Scientist: The target is coenzyme PQQ synthesis protein D (PqqD) from an unclassified Thermococcus: MEWIYSKKPKVVEGIIAIEEEGKMKLFNPTTGKKHVLNTTGKYIFQLCDGEKTVEDIWKLVVRDFNCSNIKKVKEDVCRFLYLLAKRGYIEFKE

The starting binder is a nanobody, numbered sequentially rather than by an antibody scheme: QVQLVESGGGLVQAGGSLRLSCAASGNIYRLEGMGWYRQTPGSQRELVATIDARGNRFAGNTNYVDSVKGRFTISGDNAKNTVYLQMSSLKPEDTAVYYCNLFARGPRTGARVLYWGQGTQVTVSS

The predicted pose of the binder on its target:
């Protein structure tokens, strides 16, 4: 099993989400950085509750977004969550 | 999801009145407050008025920028999830696009979420 699939991403305390024009902008006041999410990224971010695993999340993306390439969805979700964690918007919990 | 729709803007003579409305639709998990901001071209959005909320109900705590105190009143209607800005004694310098915003918590993440409306134009002629 890949190391990340069993982890439970959780939004870092203090992150501010700004909704505009169908997009979501994340602001991390600790780093001063902003990050714009598209529709799929917004959907994934809103699932980062510290309860759902990465596996739970990619399965939900497949179900809700009519995906034909499940392998690509798994990889893209993992890469996206890793990027959010690296930039301080989420953290992975056990 | 949550959407904000402003209405009530328009053209009015100096000294006149307008009432802006901002209707919030969608599921609001934990409403923290709503407010009105305004913006002229080339400037940042300026706070106009805020009203706090607790328990998904508008509280009585309001704040105003000094330039509108005594002329503008913010109020809320819990049954309609709507806030109003009653504007009286309007001046040409009140001309701007007026934006409604809303602060709430996300139901799953607990993150603070800011929602903005698309804005409504208010033009005050002399």
């Amino acid at each position: 099993m890949e190391w990340i699939y069993s982890k439970k991403p959780k939004v870092v305390e203090g992150i501010i989400a700004i909704e505009e024009e169908g997009k979501m902008k994340l602001f991390n006041p600790t780093t001063g950085k902003k990050h714009v999410l598209n529709t799929t990224g917004k959907y994934i971010f809103q699932l980062c509750d510290g309860e759902k695993t990465v596996e739970d999340i990619w399965k939900l993306v497949v179900r809700d977004f009519n995906c034909s390439n499940i392998k690509k969805v798994k990889e893209d979700v993992c890469r996206f969550l890793y990027l959010l964690a690296k930039r301080g918007y989420i953290e992975f919990k056990e | 999801q949550v959407q904000l729709v402003e209405s009530g803007g328009g053209l009015v003579q100096a000294g006149g009145s307008l009432r802006l409305s901002c209707a919030a639709s969608g599921n609001i998990y934990r409403l923290e407050g709503m407010g009105w901001y305004r913006q002229t071209p080339g400037s940042q959005r300026e706070l106009v008025a805020t009203i706090d909320a607790r328990g998904n109900r508008f509280a009585g705590n309001t704040n105003y920028v000094d330039s509108v105190k005594g002329r503008f009143t913010i109020s809320g209607d819990n049954a309609k999830n709507t806030v109003y800005l009653q504007m009286s004694s309007l001046k040409p310098e009140d001309t701007a696009v007026y934006y409604c915003n809303l602060f709430a918590r996300g139901p799953r993440t607990g993150a603070r979420v800011l929602y903005w409306g698309q804005g409504t134009q208010v033009t005050v002629s002399s």

How does it sit?

Colleague: Every structure and outcome here is a computed prediction, plausible but untested by experiment. The binder makes contact through its CDR3 loop. Its Arg112 and Leu114 form backbone hydrogen bonds with a target strand, both to Ala17 and Leu114 also to Glu19, with Val113 and Tyr115 resting alongside. Earlier in the loop, Arg108 and Thr109 reach the target's Leu47, Gln46 and Val11. Each round mutates the parent, meaning the best design so far.

Scientist: Phe58 in CDR2 has no lasting contact, while Arg108 touches the target's Leu47, near the similarly charged Lys52. If I introduce Phe58→Tyr and Arg108→Tyr, does binding go down?

Colleague: Yes, it is predicted to drop. The variant has no reliable placement, so contacts can't explain why. Removing the like charge isn't sufficient in this pairing.

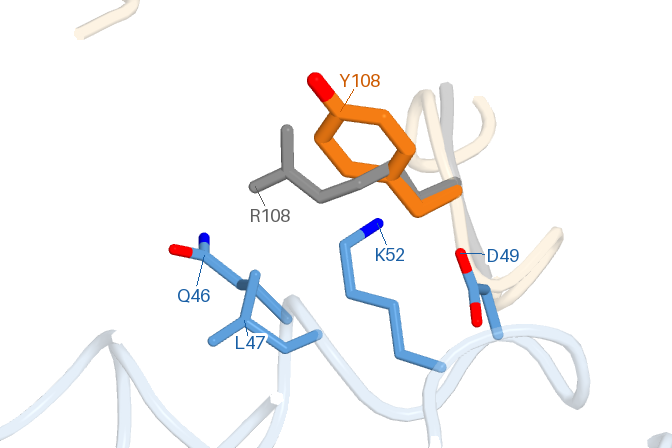
Arg108→Tyr near target Leu47 and Lys52, with the old side chain gray, the new one orange and target residues blue. These views use one predicted model apiece and draw its polar contacts as dashes; the discussion ignores those that don't recur across predictions.

Scientist: Thr109 lies against the target's Val11 and Gln46, and Leu114 against its Ile18. How do Thr109→Tyr and Leu114→Met change affinity?

Colleague: They probably lower it, and the pose is uncertain. Tyrosine may be too bulky for threonine's place, though the flexible methionine could also be responsible.

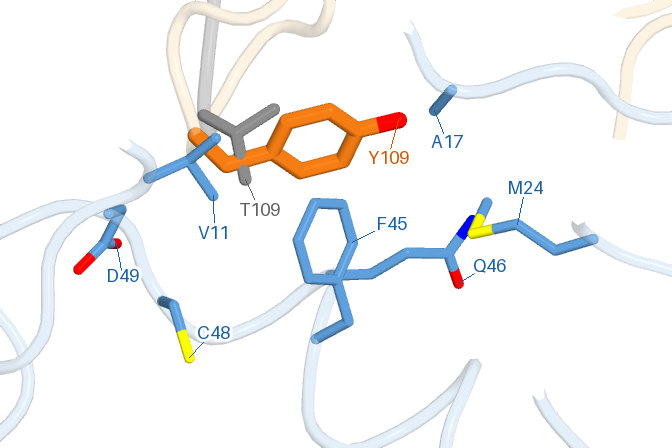
Thr109→Tyr with target Val11, Phe45 and Gln46.

Scientist: Ala111 grazes the target's Val11 and Ile15, and Val113 rests on its Ala17 and Glu19. If we swap in Ala111→Phe and Val113→Ile, does the binder hold on any differently?

Colleague: Yes, it is expected to lose hold, with no dependable pose. Both mutations add hydrophobic bulk, perhaps more than fits.

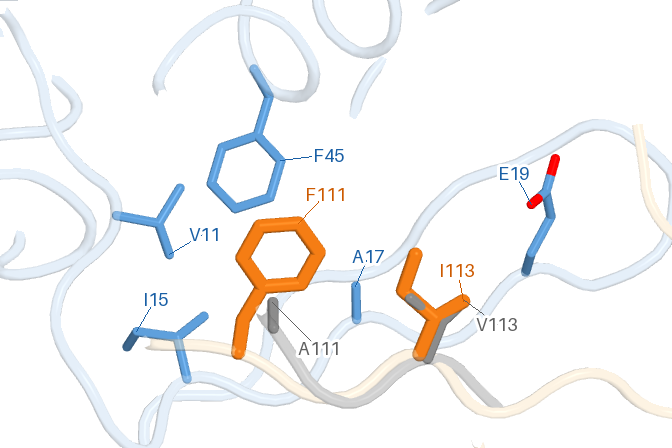
Ala111→Phe and Val113→Ile with target Val11, Ile15, Ala17 and Glu19.

Scientist: Tyr115 leans on the target's Glu19. Following Tyr115→Trp, plus Ala111→Arg at that grazing position, how does the binder compare with the parent?

Colleague: Its predicted binding is far worse, and its placement is unresolved. Arginine might put a long, charged side chain among hydrophobic ones, but I can't separate that from the tryptophan.

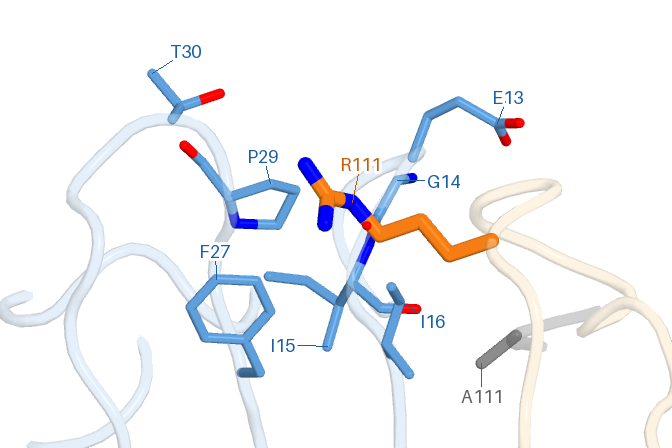
Ala111→Arg, overlaid on the parent's pose, near target Ile15, Ile16 and Phe27.

Scientist: Arg112 meets the target's Ala17 through its backbone. If I introduce Arg112→Lys, with Arg108→Tyr beside the target's Leu47, does binding go down?

Colleague: Yes, the prediction is a drop, without a trustworthy pose. Lysine keeps the charge and can make the same backbone bond, so I tentatively suspect the tyrosine.

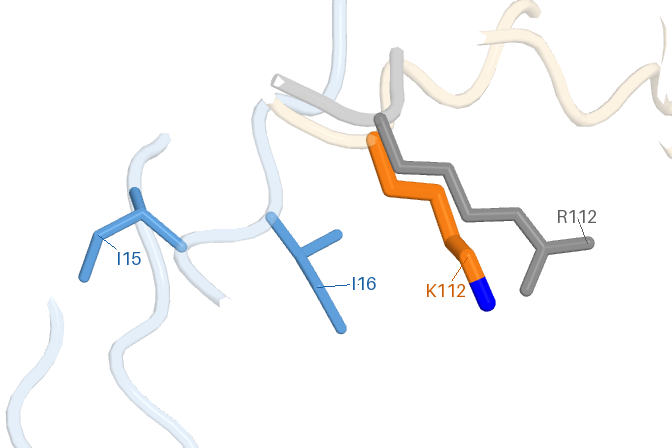
Arg112→Lys near target Ile15 and Ile16.

Scientist: How do Arg112→Trp and Tyr115→His, at the residues meeting the target's Ala17 and Glu19, change affinity?

Colleague: They probably lower it. No clear binding position emerges, so the cause is open, although histidine offers less surface to lay against Glu19.

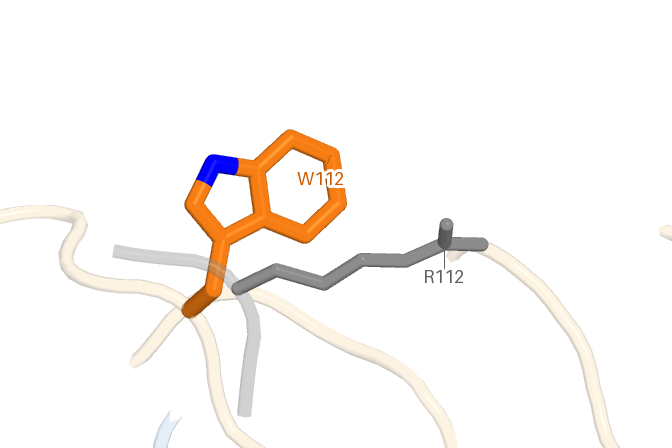
Arg112→Trp, overlaid on the parent's pose, with no target residue close enough to draw.

Scientist: Val113 and Tyr115 both touch the target's Glu19. With Val113→Gln and Tyr115→Trp, does the binder hold on any differently?

Colleague: Yes, its modelled hold weakens and the pose is doubtful. Valine favors an extended strand, so glutamine may support the backbone pairing less well.

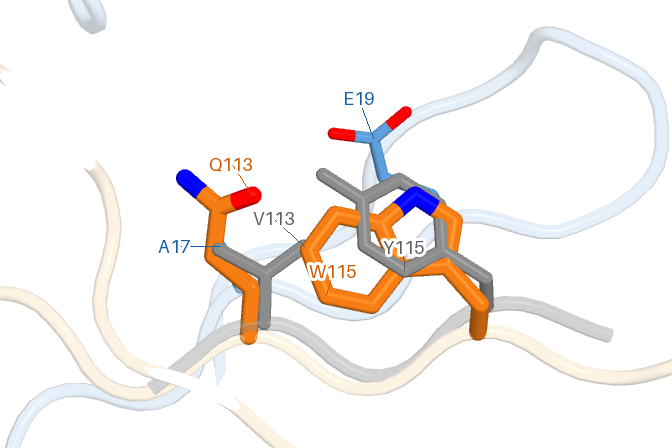
Val113→Gln and Tyr115→Trp with target Ala17 and Glu19.

Scientist: Following Arg108→Lys by the target's Leu47 and Lys52, and Tyr115→Trp by its Glu19, how does the binder compare?

Colleague: It is predicted to bind far worse than the parent, with no settled placement. Lysine retains the potentially repulsive charge. Tryptophan at 115 has now lost in every pairing, which is suggestive, but it never appears alone.

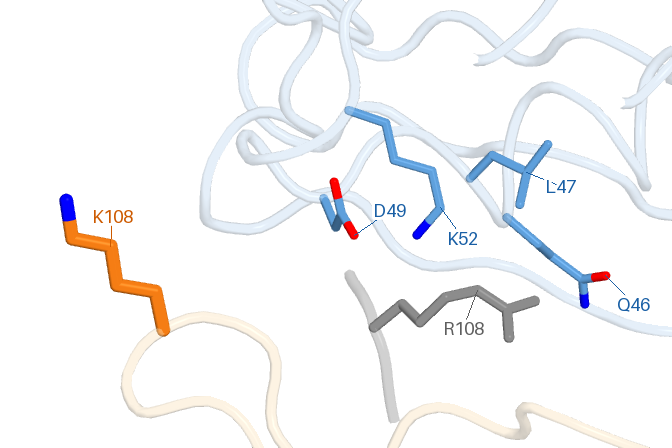
Arg108→Lys, overlaid on the parent's pose, near target Leu47, Asp49 and Lys52.

Scientist: Arg112 and Leu114 make the backbone bonds to the target strand. If I introduce Arg112→Tyr and Leu114→Phe, does binding go down?

Colleague: Yes, computed binding falls, and the pose is too uncertain to read. Both designs with an aromatic at 112 have lost, but either could be suffering from its other mutation.

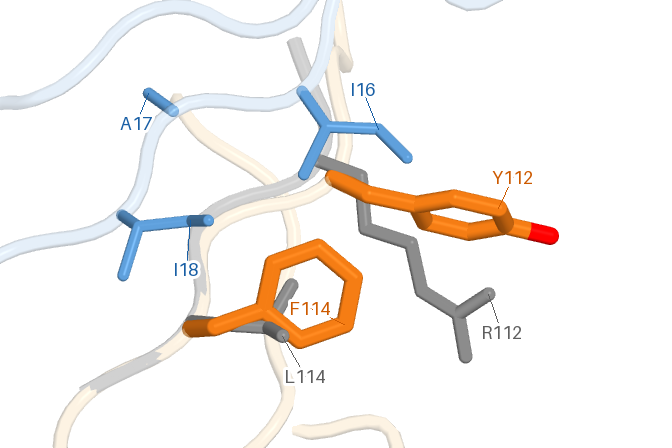
Arg112→Tyr and Leu114→Phe, overlaid on the parent's pose, beside target Ile16, Ala17 and Ile18.

Scientist: How does affinity change with Arg108→Gly, at the contact with target Leu47, and Val113→Leu, over target Ala17 and Glu19?

Colleague: It probably falls, again without a credible pose. Glycine may loosen the loop, and leucine is less inclined than valine to form a strand.

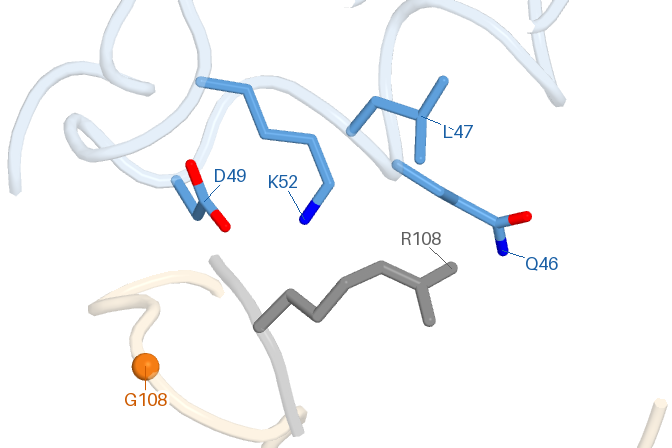
Arg108→Gly, overlaid on the parent's pose, near target Gln46, Leu47 and Lys52.

Scientist: If we swap in Ala111→Met, near the target's Val11 and Ile15, and Val113→Lys, over its Ala17 and Glu19, does the hold differ?

Colleague: Yes, the predicted hold is much weaker. Lysine might seem a good partner for Glu19, but no reliable pose supports that. Both replacements are long and flexible, which may suit this stretch poorly.

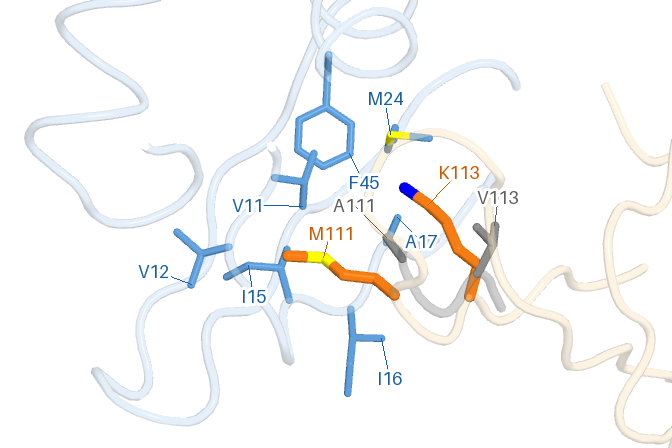
Ala111→Met and Val113→Lys, overlaid on the parent's pose, near target Val11, Ile15 and Ala17.

Scientist: Ala111 only brushes the target's Val11 and Ile15, and Leu114's side chain sits on its Ile18. Following Ala111→Val and Leu114→Phe, how does the binder compare?

Colleague: It is predicted to bind better and becomes the parent. Val111 nestles against the target's Val11, Ile15 and Phe45. Phe114 keeps both backbone bonds but lies on Ile16, and the binder's Trp116 adds a backbone bond to Glu19. Valine plausibly fills a small hydrophobic space that suits longer side chains less well. Still, the credit is shared, and Phe114 lost when paired with Tyr112.

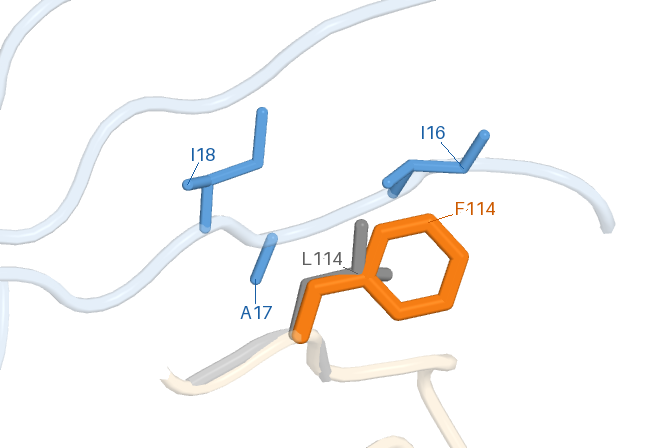
Leu114→Phe beside target Ile16, Ala17 and Ile18.

Scientist: In this parent, Arg108 hydrogen-bonds to the backbone of target Gln46, still near Lys52, and Arg54 in CDR2 has no persistent contact. If I introduce Arg54→Glu and Arg108→Tyr, does binding go down?

Colleague: Yes, it is expected to drop. Glu54 stays out of contact, Tyr108 rests on the target's Asp49, and Val111 picks up Ile16. Losing the hydrogen bond may outweigh those gains, though the charge reversal at 54 could matter too.

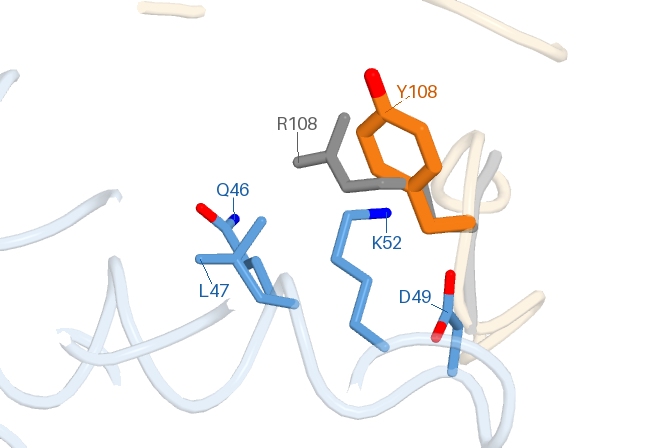
Arg108→Tyr with target Gln46, Asp49 and Lys52.

Scientist: Arg108 has that bond, and Thr109 touches the target's Val11 and Gln46. How do Arg108→Lys and Thr109→Ser change affinity?

Colleague: They probably lower it sharply, leaving no dependable pose. Lysine has fewer hydrogen-bond donors and serine lacks threonine's methyl group, so these conservative mutations might weaken neighboring contacts together.

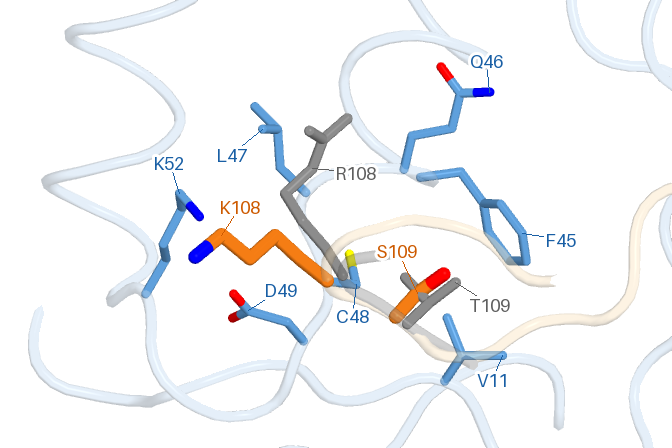
Arg108→Lys and Thr109→Ser with target Val11, Gln46 and Lys52.

Scientist: Arg108 bonds to the backbone of target Gln46, and Arg112 to that of Ala17. With Arg108→Pro and Arg112→Lys, does the binder hold on any differently?

Colleague: Yes, its predicted hold is far better, and both mutations carry into the new parent. Pro108 fits against the target's Val11, Phe45, Gln46, Cys48 and Asp49, and the binder's Pro107 now reaches Gln46. Thr109 gives up its contacts and Val111 leaves Phe45, while Lys112 keeps the same backbone bond. I infer that consecutive prolines stiffen the loop and seat a compact ring at the helix's end, without a positive charge facing Lys52. The lysine's share isn't isolated.

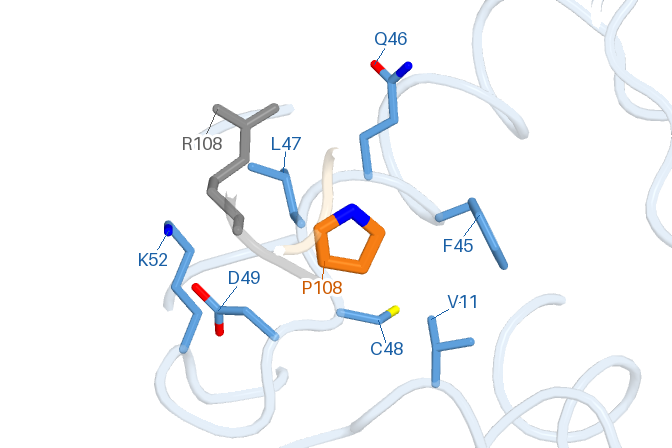
Arg108→Pro with target Val11, Phe45, Gln46, Cys48 and Asp49.

Scientist: Pro108 occupies that patch, and Lys112 pairs with the target's Ala17. Following Pro108→Tyr and Lys112→Arg, how does the binder compare?

Colleague: Modelled binding is far worse than the parent's. Tyr108 only skims the target's Gln46 and Asp49, and Pro107 loses Gln46, while Thr109 and Val111 regain their earlier contacts. Arg112 keeps the backbone bond, so the loss of proline's fit is the likelier cause.

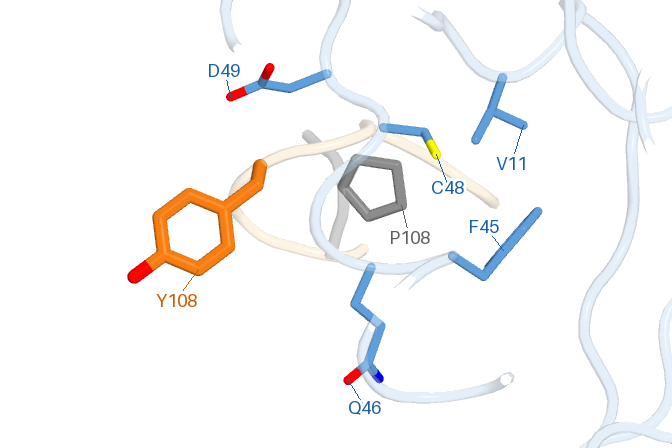
Pro108→Tyr with target Val11, Phe45, Gln46 and Asp49.

Scientist: If I introduce Pro108→Val in the same patch, and Phe114→Tyr where the ring lies on target Ile16, does binding go down?

Colleague: Yes, steeply, in the prediction. Tyr114 preserves phenylalanine's contacts, but Val108 touches only the target's Gln46, and Pro107 lets go. Being small and hydrophobic seems insufficient at 108, though the added hydroxyl at 114 may also cost something.

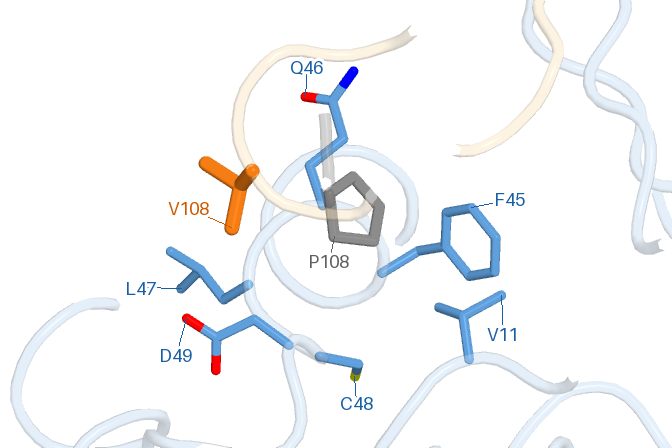
Pro108→Val with target Val11, Phe45 and Gln46.

Scientist: Pro107 rests on the target's Gln46, beside Pro108 in its patch. How do Pro107→Leu and Pro108→Ser change affinity?

Colleague: They probably lower it greatly. Leu107 makes no lasting contact, and Ser108 reaches only the target's Asp49. Thr109 and Val111 recover their older contacts, suggesting that the loop slips back without the prolines' constraint.

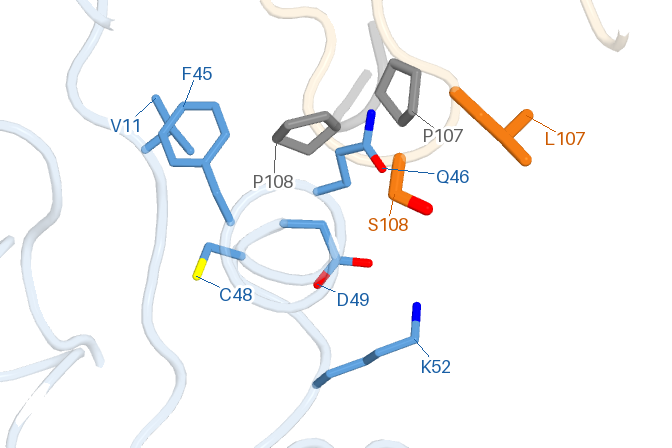
Pro107→Leu and Pro108→Ser with target Phe45, Gln46 and Asp49.

Scientist: Which design comes out best overall?

Colleague: The one carrying Arg108→Pro, Ala111→Val, Arg112→Lys and Leu114→Phe: QVQLVESGGGLVQAGGSLRLSCAASGNIYRLEGMGWYRQTPGSQRELVATIDARGNRFAGNTNYVDSVKGRFTISGDNAKNTVYLQMSSLKPEDTAVYYCNLFARGPPTGVKVFYWGQGTQVTVSS

It is predicted to bind far better than the starting design, with a confidently modelled interface.

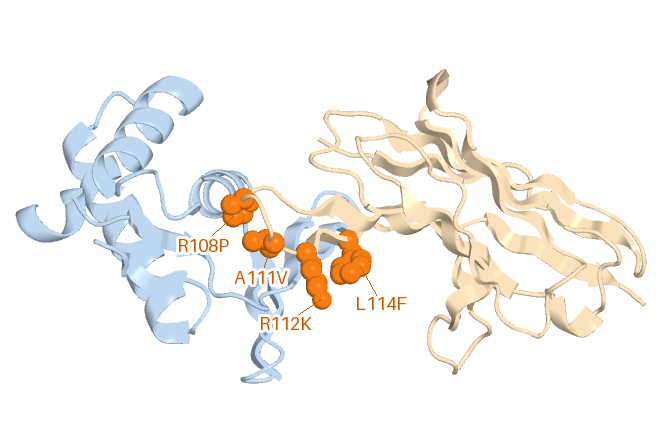
The final complex, with the target pale blue, the binder pale orange and the mutated side chains as orange spheres.

Scientist: So what does this target want from a binder?

Colleague: The predictions favor an extended strand paired with the target's own, with backbone bonds from binder Lys112 to Ala17, Phe114 to Ala17 and Glu19, and Trp116 to Glu19. Side chains reinforce it: a compact valine at 111 on target Val11, valine at 113 on Ala17, phenylalanine at 114 on Ile16, and tyrosine at 115 on Glu19. Lysine and arginine both support the bond at 112. From the framework, Trp116 also lies against the target's Glu20, and Arg45 forms a salt bridge with it.

They also favor proline at 108, tucked between target Val11 and the region from Phe45 to Asp49, with Pro107 on Gln46. Every design that gives up Pro108 fares far worse. They lean against tyrosine or lysine at 108, long or bulky side chains at 111, aromatics at 112, and replacing Val113 or Tyr115. Because the mutations all come in pairs, these are patterns across designs rather than the effects of single residues.